# Fitting a helical minibinder to Holliday junction resolvase

A polar protein surface poses a difficult chemical problem. Its charges and hydrogen-bonding groups are already well served by water, and a binder must compensate for the interactions it displaces. The site considered here, on Holliday junction resolvase, is such a surface: a largely polar helical face beside a loop rich in acidic residues.

Target sequence: MARQALVLTNRSKQKGTEFETRITNGLIEALGNEDIERRTLSGIHDRGDIAGVKLNGQRVVIECKNVATGKVLHLPQWVEEAQTEAKNDGALVGVVIHKRAGTTDPMKQWVSMTVADLVAILTGVPQ

Starting minibinder, 64 residues: QPPQQQQRQERAASIRRALLRRRARRAARRAARQQGQMPPQQQEELDADDDIADKGDNELLARL

Backbone model:
Amino acid sequence: MARQALVLTNRSKQKGTEFETRITNGLIEALGNEDIERRTLSGIHDRGDIAGVKLNGQRVVIECKNVATGKVLHLPQWVEEAQTEAKNDGALVGVVIHKRAGTTDPMKQWVSMTVADLVAILTGVPQ
Amino acid sequence: QPPQQQQRQERAASIRRALLRRRARRAARRAARQQGQMPPQQQEELDADDDIADKGDNELLARL
Repeated sequence: MARQALVLTNRSKQKGTEFETRITNGLIEALGNEDIERRTLSGIHDRGDIAGVKLNGQRVVIECKNVATGKVLHLPQWVEEAQTEAKNDGALVGVVIHKRAGTTDPMKQWVSMTVADLVAILTGVPQ
Repeated sequence: QPPQQQQRQERAASIRRALLRRRARRAARRAARQQGQMPPQQQEELDADDDIADKGDNELLARL
């Protein structure tokens, strides 16, 4: 998925890892579930998946996006990617956790989804 | 309120053990990379990724 003109640098990779680690550890603490962890297997650097998040036994796919202040217009692409991954994995839902300027608190970062994703969460039925 | 405090302590201990196991796994993978034939630039990238992940995990460990 290297359609964007931006080529990741070492600093950009490091910032992405920092963001993903903060989100992962924030979720571990908030949910009390030590099985939550970053997916780093197979070197998929363009996907920041977090494994182990479930709702009533059903997987929740989480994509993380840590981009500099800039184009919010990538959101439809990010949400569609998360939904596609959820469908391919047989998960309940796929959501995007993305950077909120002005705070590093993982619990204050934005989560984006469509209304269908919210319905899936509220009903326990994939949409 | 012993049950609430006991549950909180047990959850913290479980999280601590998982973070320490994760740190140990990263260290083992780092050692294996140093003994393999991985290109030096790729090894540097993975080592930097491990350092950042360790820092984040250590920040949580300090709060537990």

The binder meets the site with two helices. Helix 1 lies mainly against the target loop from Gly32 to Arg38, while helix 2 follows the target's helical face from Lys13 to Glu29. Each step makes one mutation in the template, meaning the best design so far, and is judged against it. All structures and binding effects described here are computed predictions, not measurements.

## Step 1: Asp49 to Lys

Changing Asp49 to Lys in helix 2 is predicted to be strongly deleterious. The aspartate rests against target Thr17, hydrogen-bonds to it and forms a salt bridge with target Arg38. The mutant cannot be placed reliably, but a likely cause is that lysine brings a positive charge toward Arg38, turning attraction into repulsion. Asp49 stays.

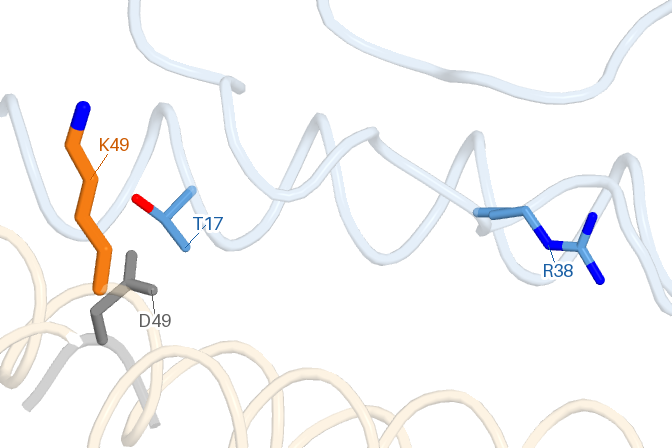
Asp49 to Lys, with the old side chain in gray, the new one in orange, and target Thr17 and Arg38 in blue. These views use one predicted model apiece and draw its polar contacts as dashes; the text goes by what most predictions agree on, which may be fewer bonds.

## Step 2: Glu45 to Gln

Glu45 to Gln, also in helix 2, is predicted to be deleterious and is not kept. Glutamate forms a salt bridge with target Lys13, whereas the mutant has no dependable binding geometry. Glutamine is nearly the same size but uncharged, which suggests that the charge matters here.

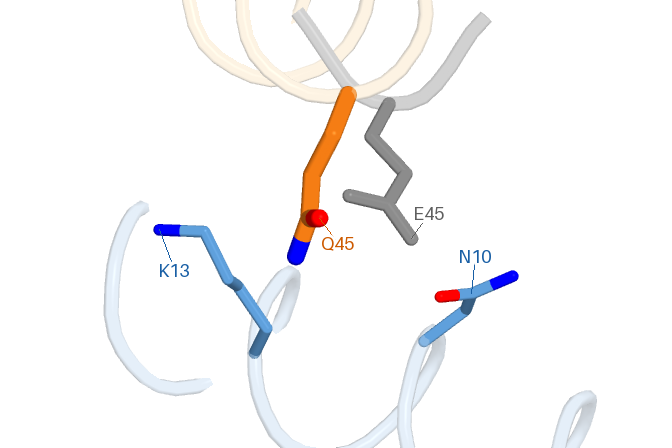
Glu45 to Gln, shown with target Asn10 and Lys13.

## Step 3: Leu60 to Ser

A deleterious effect is predicted for Leu60 to Ser, near the end of helix 2. Leucine lies against target Asn25 and Glu29, showing that even polar residues offer carbon atoms for packing. The small, polar serine probably cannot cover this surface, although the mutant's placement is uncertain. The template keeps leucine.

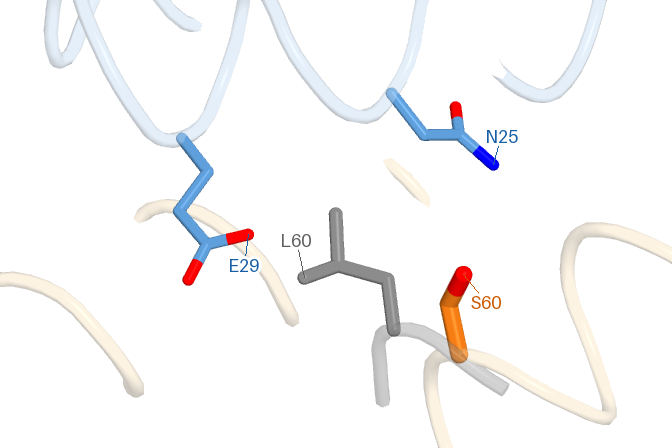
Leu60 to Ser beside target Asn25 and Glu29.

## Step 4: Arg22 to Ala

In helix 1, Arg22 to Ala is predicted to be strongly deleterious. Arginine hydrogen-bonds to the backbone of target Glu34 and Ile36, and it both packs and forms a salt bridge with target Glu37. A methyl group has neither the reach nor the chemistry to do this, which plausibly explains why no well-defined complex emerges. Arg22 is retained.

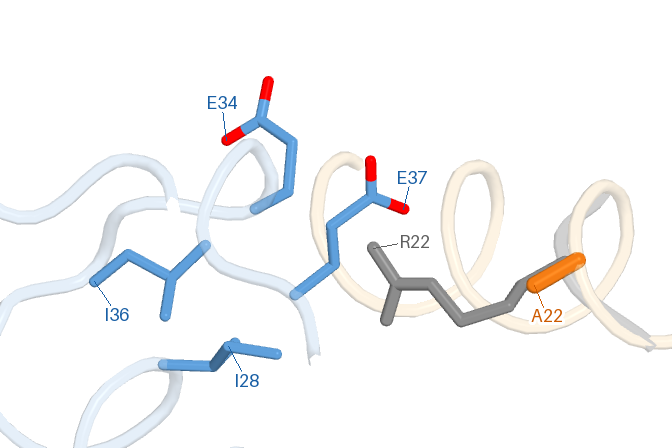
Arg22 to Ala overlaid on the template's pose, with target Ile28, Glu34, Ile36 and Glu37.

## Step 5: Arg11 to Asp

Arg11 to Asp, earlier in helix 1, is predicted to be strongly beneficial. Both side chains lie against target Gly32, so the contacts do not explain the gain. The mutation changes length and charge together, and this comparison cannot separate their effects. Asp11 enters the template.

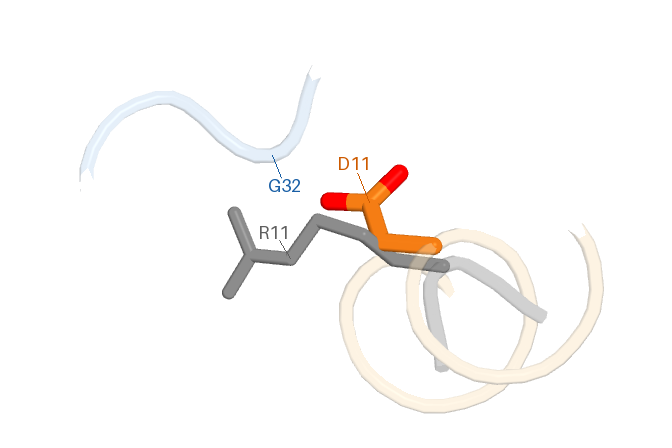
Arg11 to Asp next to target Gly32.

## Step 6: Ile52 to Arg

The prediction for Ile52 to Arg, in the middle of helix 2, is strongly deleterious. Isoleucine nestles among target Gln14, Thr17 and Glu18. Arginine could in principle pair with Glu18, but the model finds no reliable arrangement for the mutant. A compact hydrophobic group seems to suit this patch better than a long, charged one, and Ile52 remains.

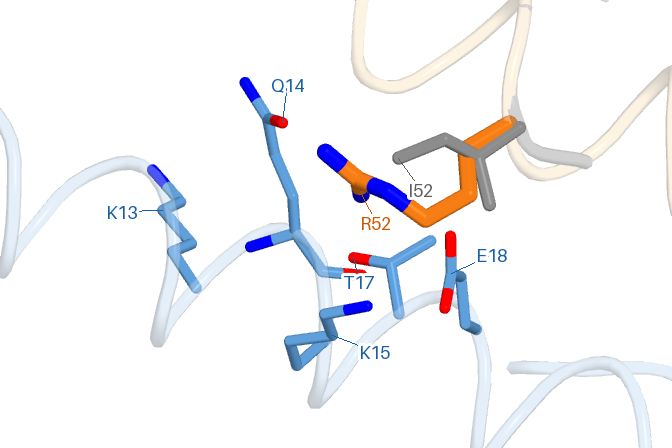
Ile52 to Arg superimposed on the template's pose, with target Lys13, Gln14, Lys15, Thr17 and Glu18.

## Step 7: Leu60 to Ile

Leu60 to Ile is predicted to be strongly deleterious and is discarded. Leucine's packing against target Asn25 and Glu29 gives way to an uncertain binding mode. The two residues are isomers, but isoleucine branches closer to the backbone, which may spoil the fit or make the helix less favorable.

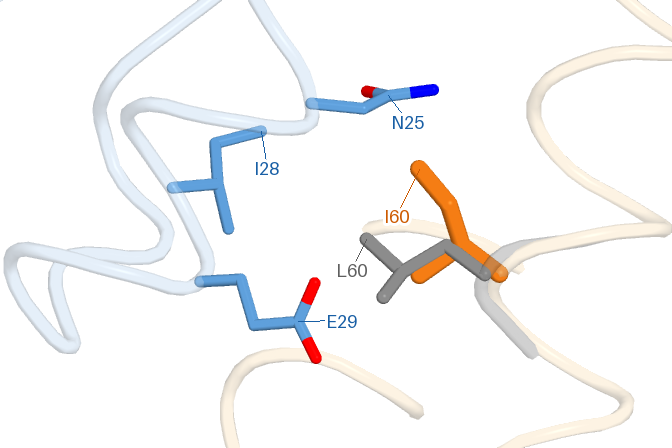
Leu60 to Ile laid over the template's pose, with target Asn25, Ile28 and Glu29.

## Step 8: Ser14 to Arg

Mutating Ser14 to Arg in helix 1 is predicted to be beneficial. In the current template, serine simply rests against target Glu34. Arginine preserves that contact, adds a salt bridge to Glu34 and hydrogen-bonds to the backbone of target Gly32. Its long side chain and positive tip appear well matched to the acidic loop. Arg14 is carried forward with Asp11.

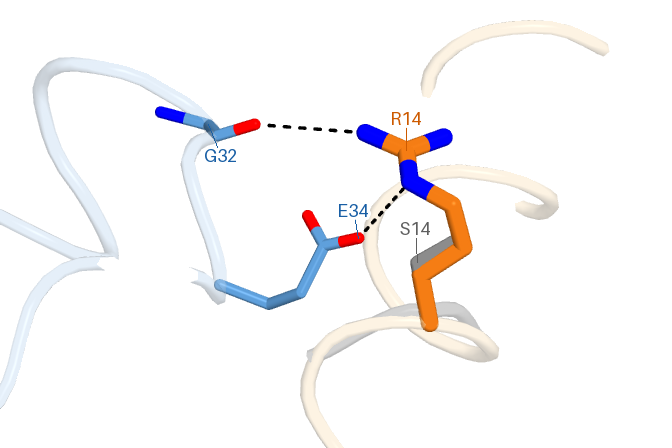
Ser14 to Arg, shown with target Gly32 and Glu34.

## Step 9: Ile52 to Phe

Ile52 to Phe is predicted to have a strongly deleterious effect. The ring still touches target Gln14 and Glu18 but loses isoleucine's contact with target Thr17. Together with the arginine result, this suggests that shape matters at position 52 and that a larger side chain fits poorly even when hydrophobic. The template is unchanged.

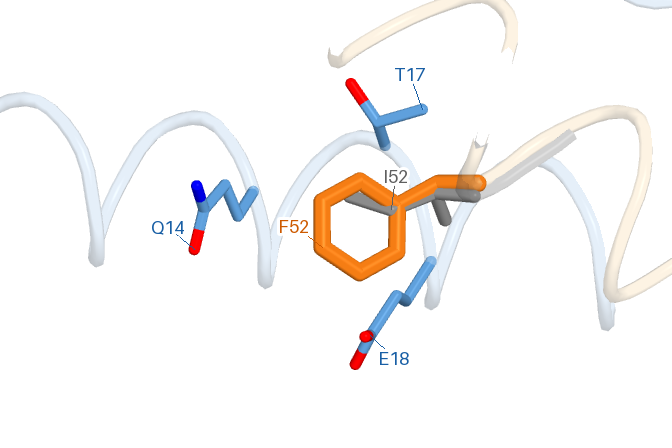
Ile52 to Phe among target Gln14, Thr17 and Glu18.

## Step 10: Ala53 to Gln

At the neighboring position in helix 2, Ala53 to Gln is predicted to be beneficial. Alanine only grazes target Thr21 and Arg38. Glutamine reaches far enough to pack against Thr21 and hydrogen-bond to Arg38, so the gain probably comes from filling underused space with a suitable polar group. Gln53 joins the template.

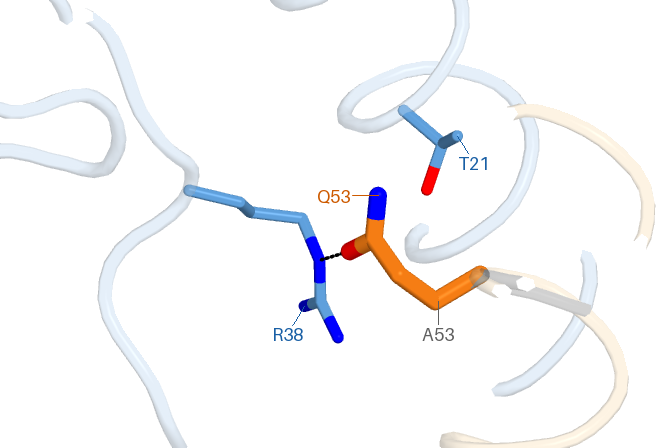
Ala53 to Gln with target Thr21 and Arg38.

## Step 11: Leu60 to Ile

On a template that now includes Arg14 and Gln53, Leu60 to Ile is predicted to be deleterious. This time isoleucine contacts target Asn25 and Glu29, as leucine does, while a distant contact between binder Gln41 and target Leu6 disappears. The altered branching may shift helix 2 subtly. Touching the same partners evidently does not guarantee the same fit, and Leu60 stays.

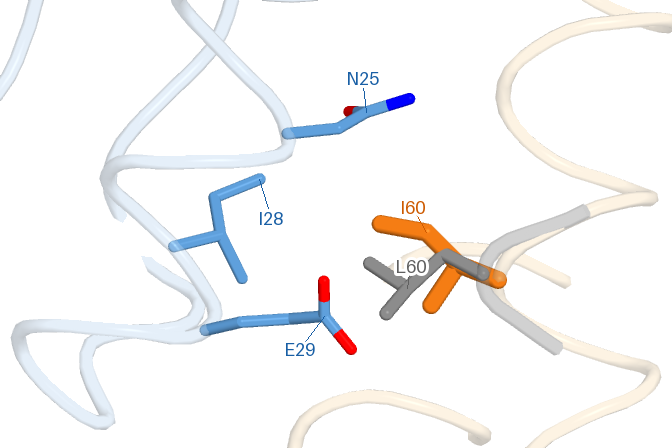
Leu60 to Ile beside target Asn25, Ile28 and Glu29.

## Step 12: Ala18 to Leu

Ala18 to Leu, in helix 1, is predicted to be deleterious. Either residue touches target Glu34, but with leucine present, binder Ile15 loses its own contact with that glutamate. The extra bulk may crowd the loop away from Ile15, one helical turn back. Alanine is kept.

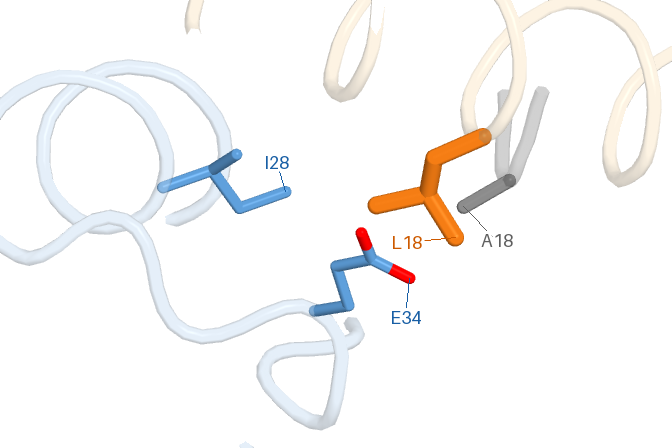
Ala18 to Leu near target Ile28 and Glu34.

## Step 13: Leu60 to Ala

For Leu60 to Ala, the predicted effect is strongly deleterious. Most of the side chain that meets target Asn25 and Glu29 is removed, and the complex becomes poorly defined. Because alanine favors helices, lost packing is a likelier cause than a weakened helix. The mutation is dropped.

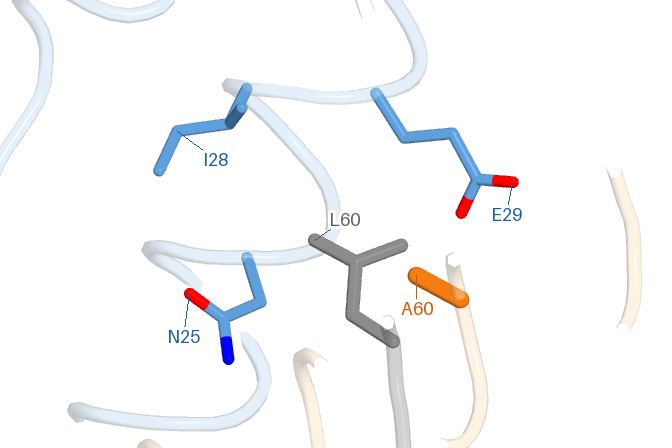
Leu60 to Ala overlaid on the template's pose, with target Asn25, Ile28 and Glu29.

## Step 14: Leu46 to Met

Leu46 to Met, in helix 2, is predicted to be neutral. Neither side chain makes a persistent contact with the target, which is consistent with tolerance of a similar hydrophobic residue. Elsewhere, binder Asp11, by now only loosely touching target Gly32, settles against it again without a clear benefit. Leu46 remains in the template.

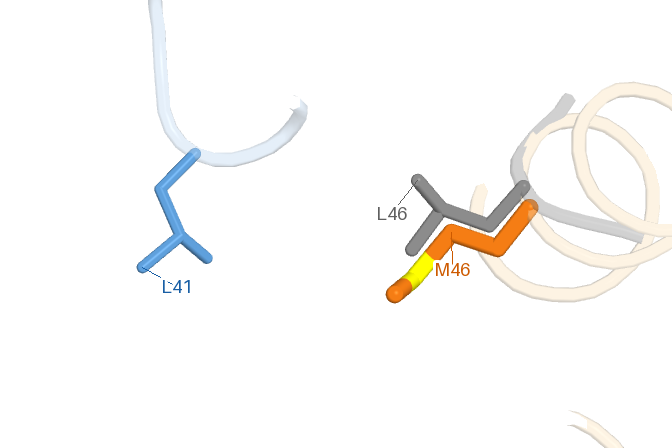
Leu46 to Met, shown with target Leu41.

## Step 15: Arg22 to Phe

Changing Arg22 to Phe is predicted to be strongly deleterious. Phenylalanine is large, but it cannot reproduce the hydrogen bonds to the backbone of target Glu34 and Ile36 or the salt bridge to target Glu37. The mutant has no trustworthy placement, and bulk alone appears insufficient. Arginine stays.

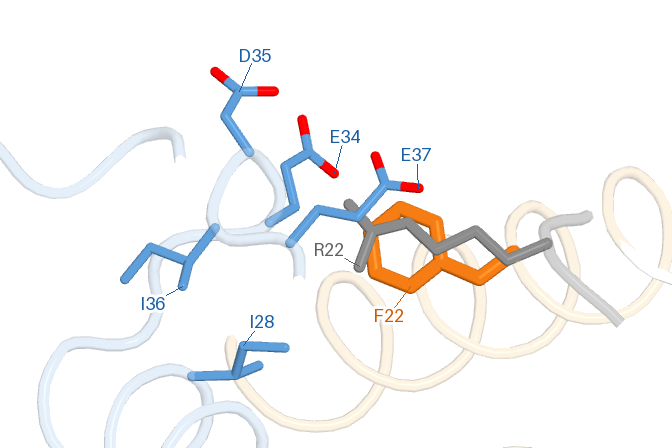
Arg22 to Phe with target Ile28 and Glu34 through Glu37.

## Step 16: Asp57 to Gln

A strongly deleterious effect is predicted for Asp57 to Gln in helix 2. Aspartate hydrogen-bonds to target Asn25, while the mutant's contacts cannot be assigned with confidence. Glutamine can also form hydrogen bonds, so the shorter reach of aspartate, its charge or both may be important. The template retains Asp57.

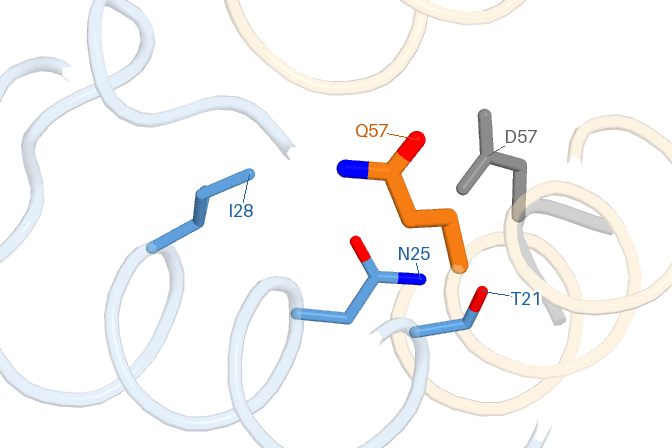
Asp57 to Gln superimposed on the template's pose, with target Thr21, Asn25 and Ile28.

## Step 17: Asp11 to Lys

Asp11 to Lys is predicted to be neutral, so aspartate stays. Lysine packs against target Gly32, which aspartate only brushes. Binder Gln53 gains a hydrogen bond to target Thr21, while binder Arg14 loses its bond to the Gly32 backbone, and these changes may offset each other. Since a positive residue is tolerated here, charge alone is an unconvincing explanation for the gain in step 5.

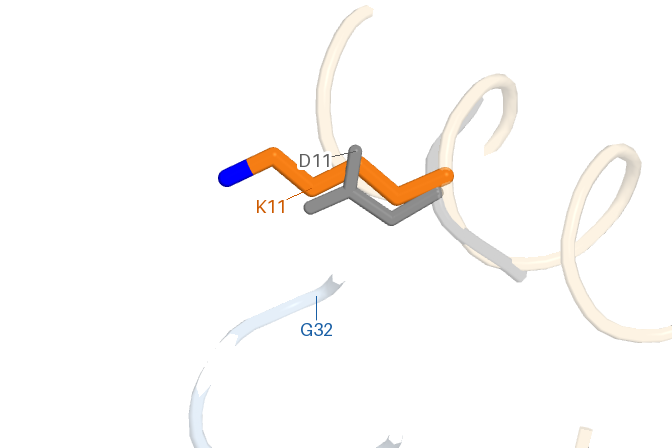
Asp11 to Lys next to target Gly32.

## Step 18: Arg22 to Glu

Arg22 to Glu is predicted to be strongly deleterious and is not adopted. Glutamate cannot donate arginine's hydrogen bonds to the backbone of target Glu34 and Ile36, and it would probably repel target Glu37. As with alanine and phenylalanine, no convincing bound arrangement is found.

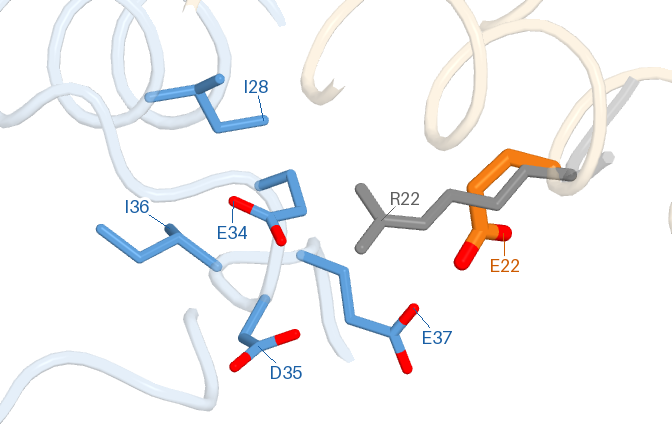
Arg22 to Glu laid over the template's pose, with target Ile28 and Glu34 through Glu37.

## The design with Arg11 to Asp, Ser14 to Arg and Ala53 to Gln

The best design carries these three mutations, which together are predicted to be strongly beneficial relative to the start.

Final sequence: QPPQQQQRQEDAARIRRALLRRRARRAARRAARQQGQMPPQQQEELDADDDIQDKGDNELLARL

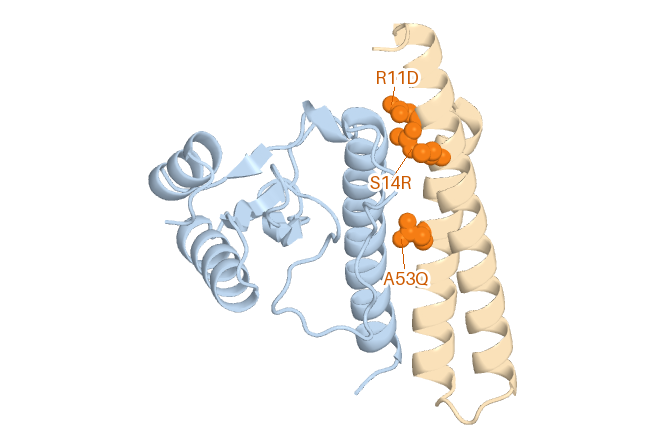
The final complex, with the target in pale blue, the binder in pale orange and the side chains that differ from the start as orange spheres.

Along the target's acidic loop, the predictions favor arginine at binder positions 14 and 22, where it combines a salt bridge with hydrogen bonding to the target backbone. Between them, the small Ala18 is preferred to leucine, alongside Ile15, which lies against target Ile28 and Glu34. Position 11 favors aspartate over arginine for unclear reasons, and lysine does about as well as aspartate.

On helix 2, the predictions favor acidic residues at positions 45 and 49, near target Lys13 and Arg38, although the Glu45 salt bridge of the starting model is not evident in the final one. Binder Gln53 and Asp57 supply hydrogen bonds to target Arg38 and Asn25, respectively. The packing positions prefer particular aliphatic shapes, isoleucine at 52 and leucine at 60. Binder Arg63 also pairs with target Glu29, though no mutation tests its contribution.

The changes to avoid, by these predictions, are reversing the charge at 22 or 49, removing it at 22, 45 or 57, enlarging 18 or 52, and shortening or rebranching 60. Even on this polar surface, the modelled interface depends on side-chain shape as well as complementary charge.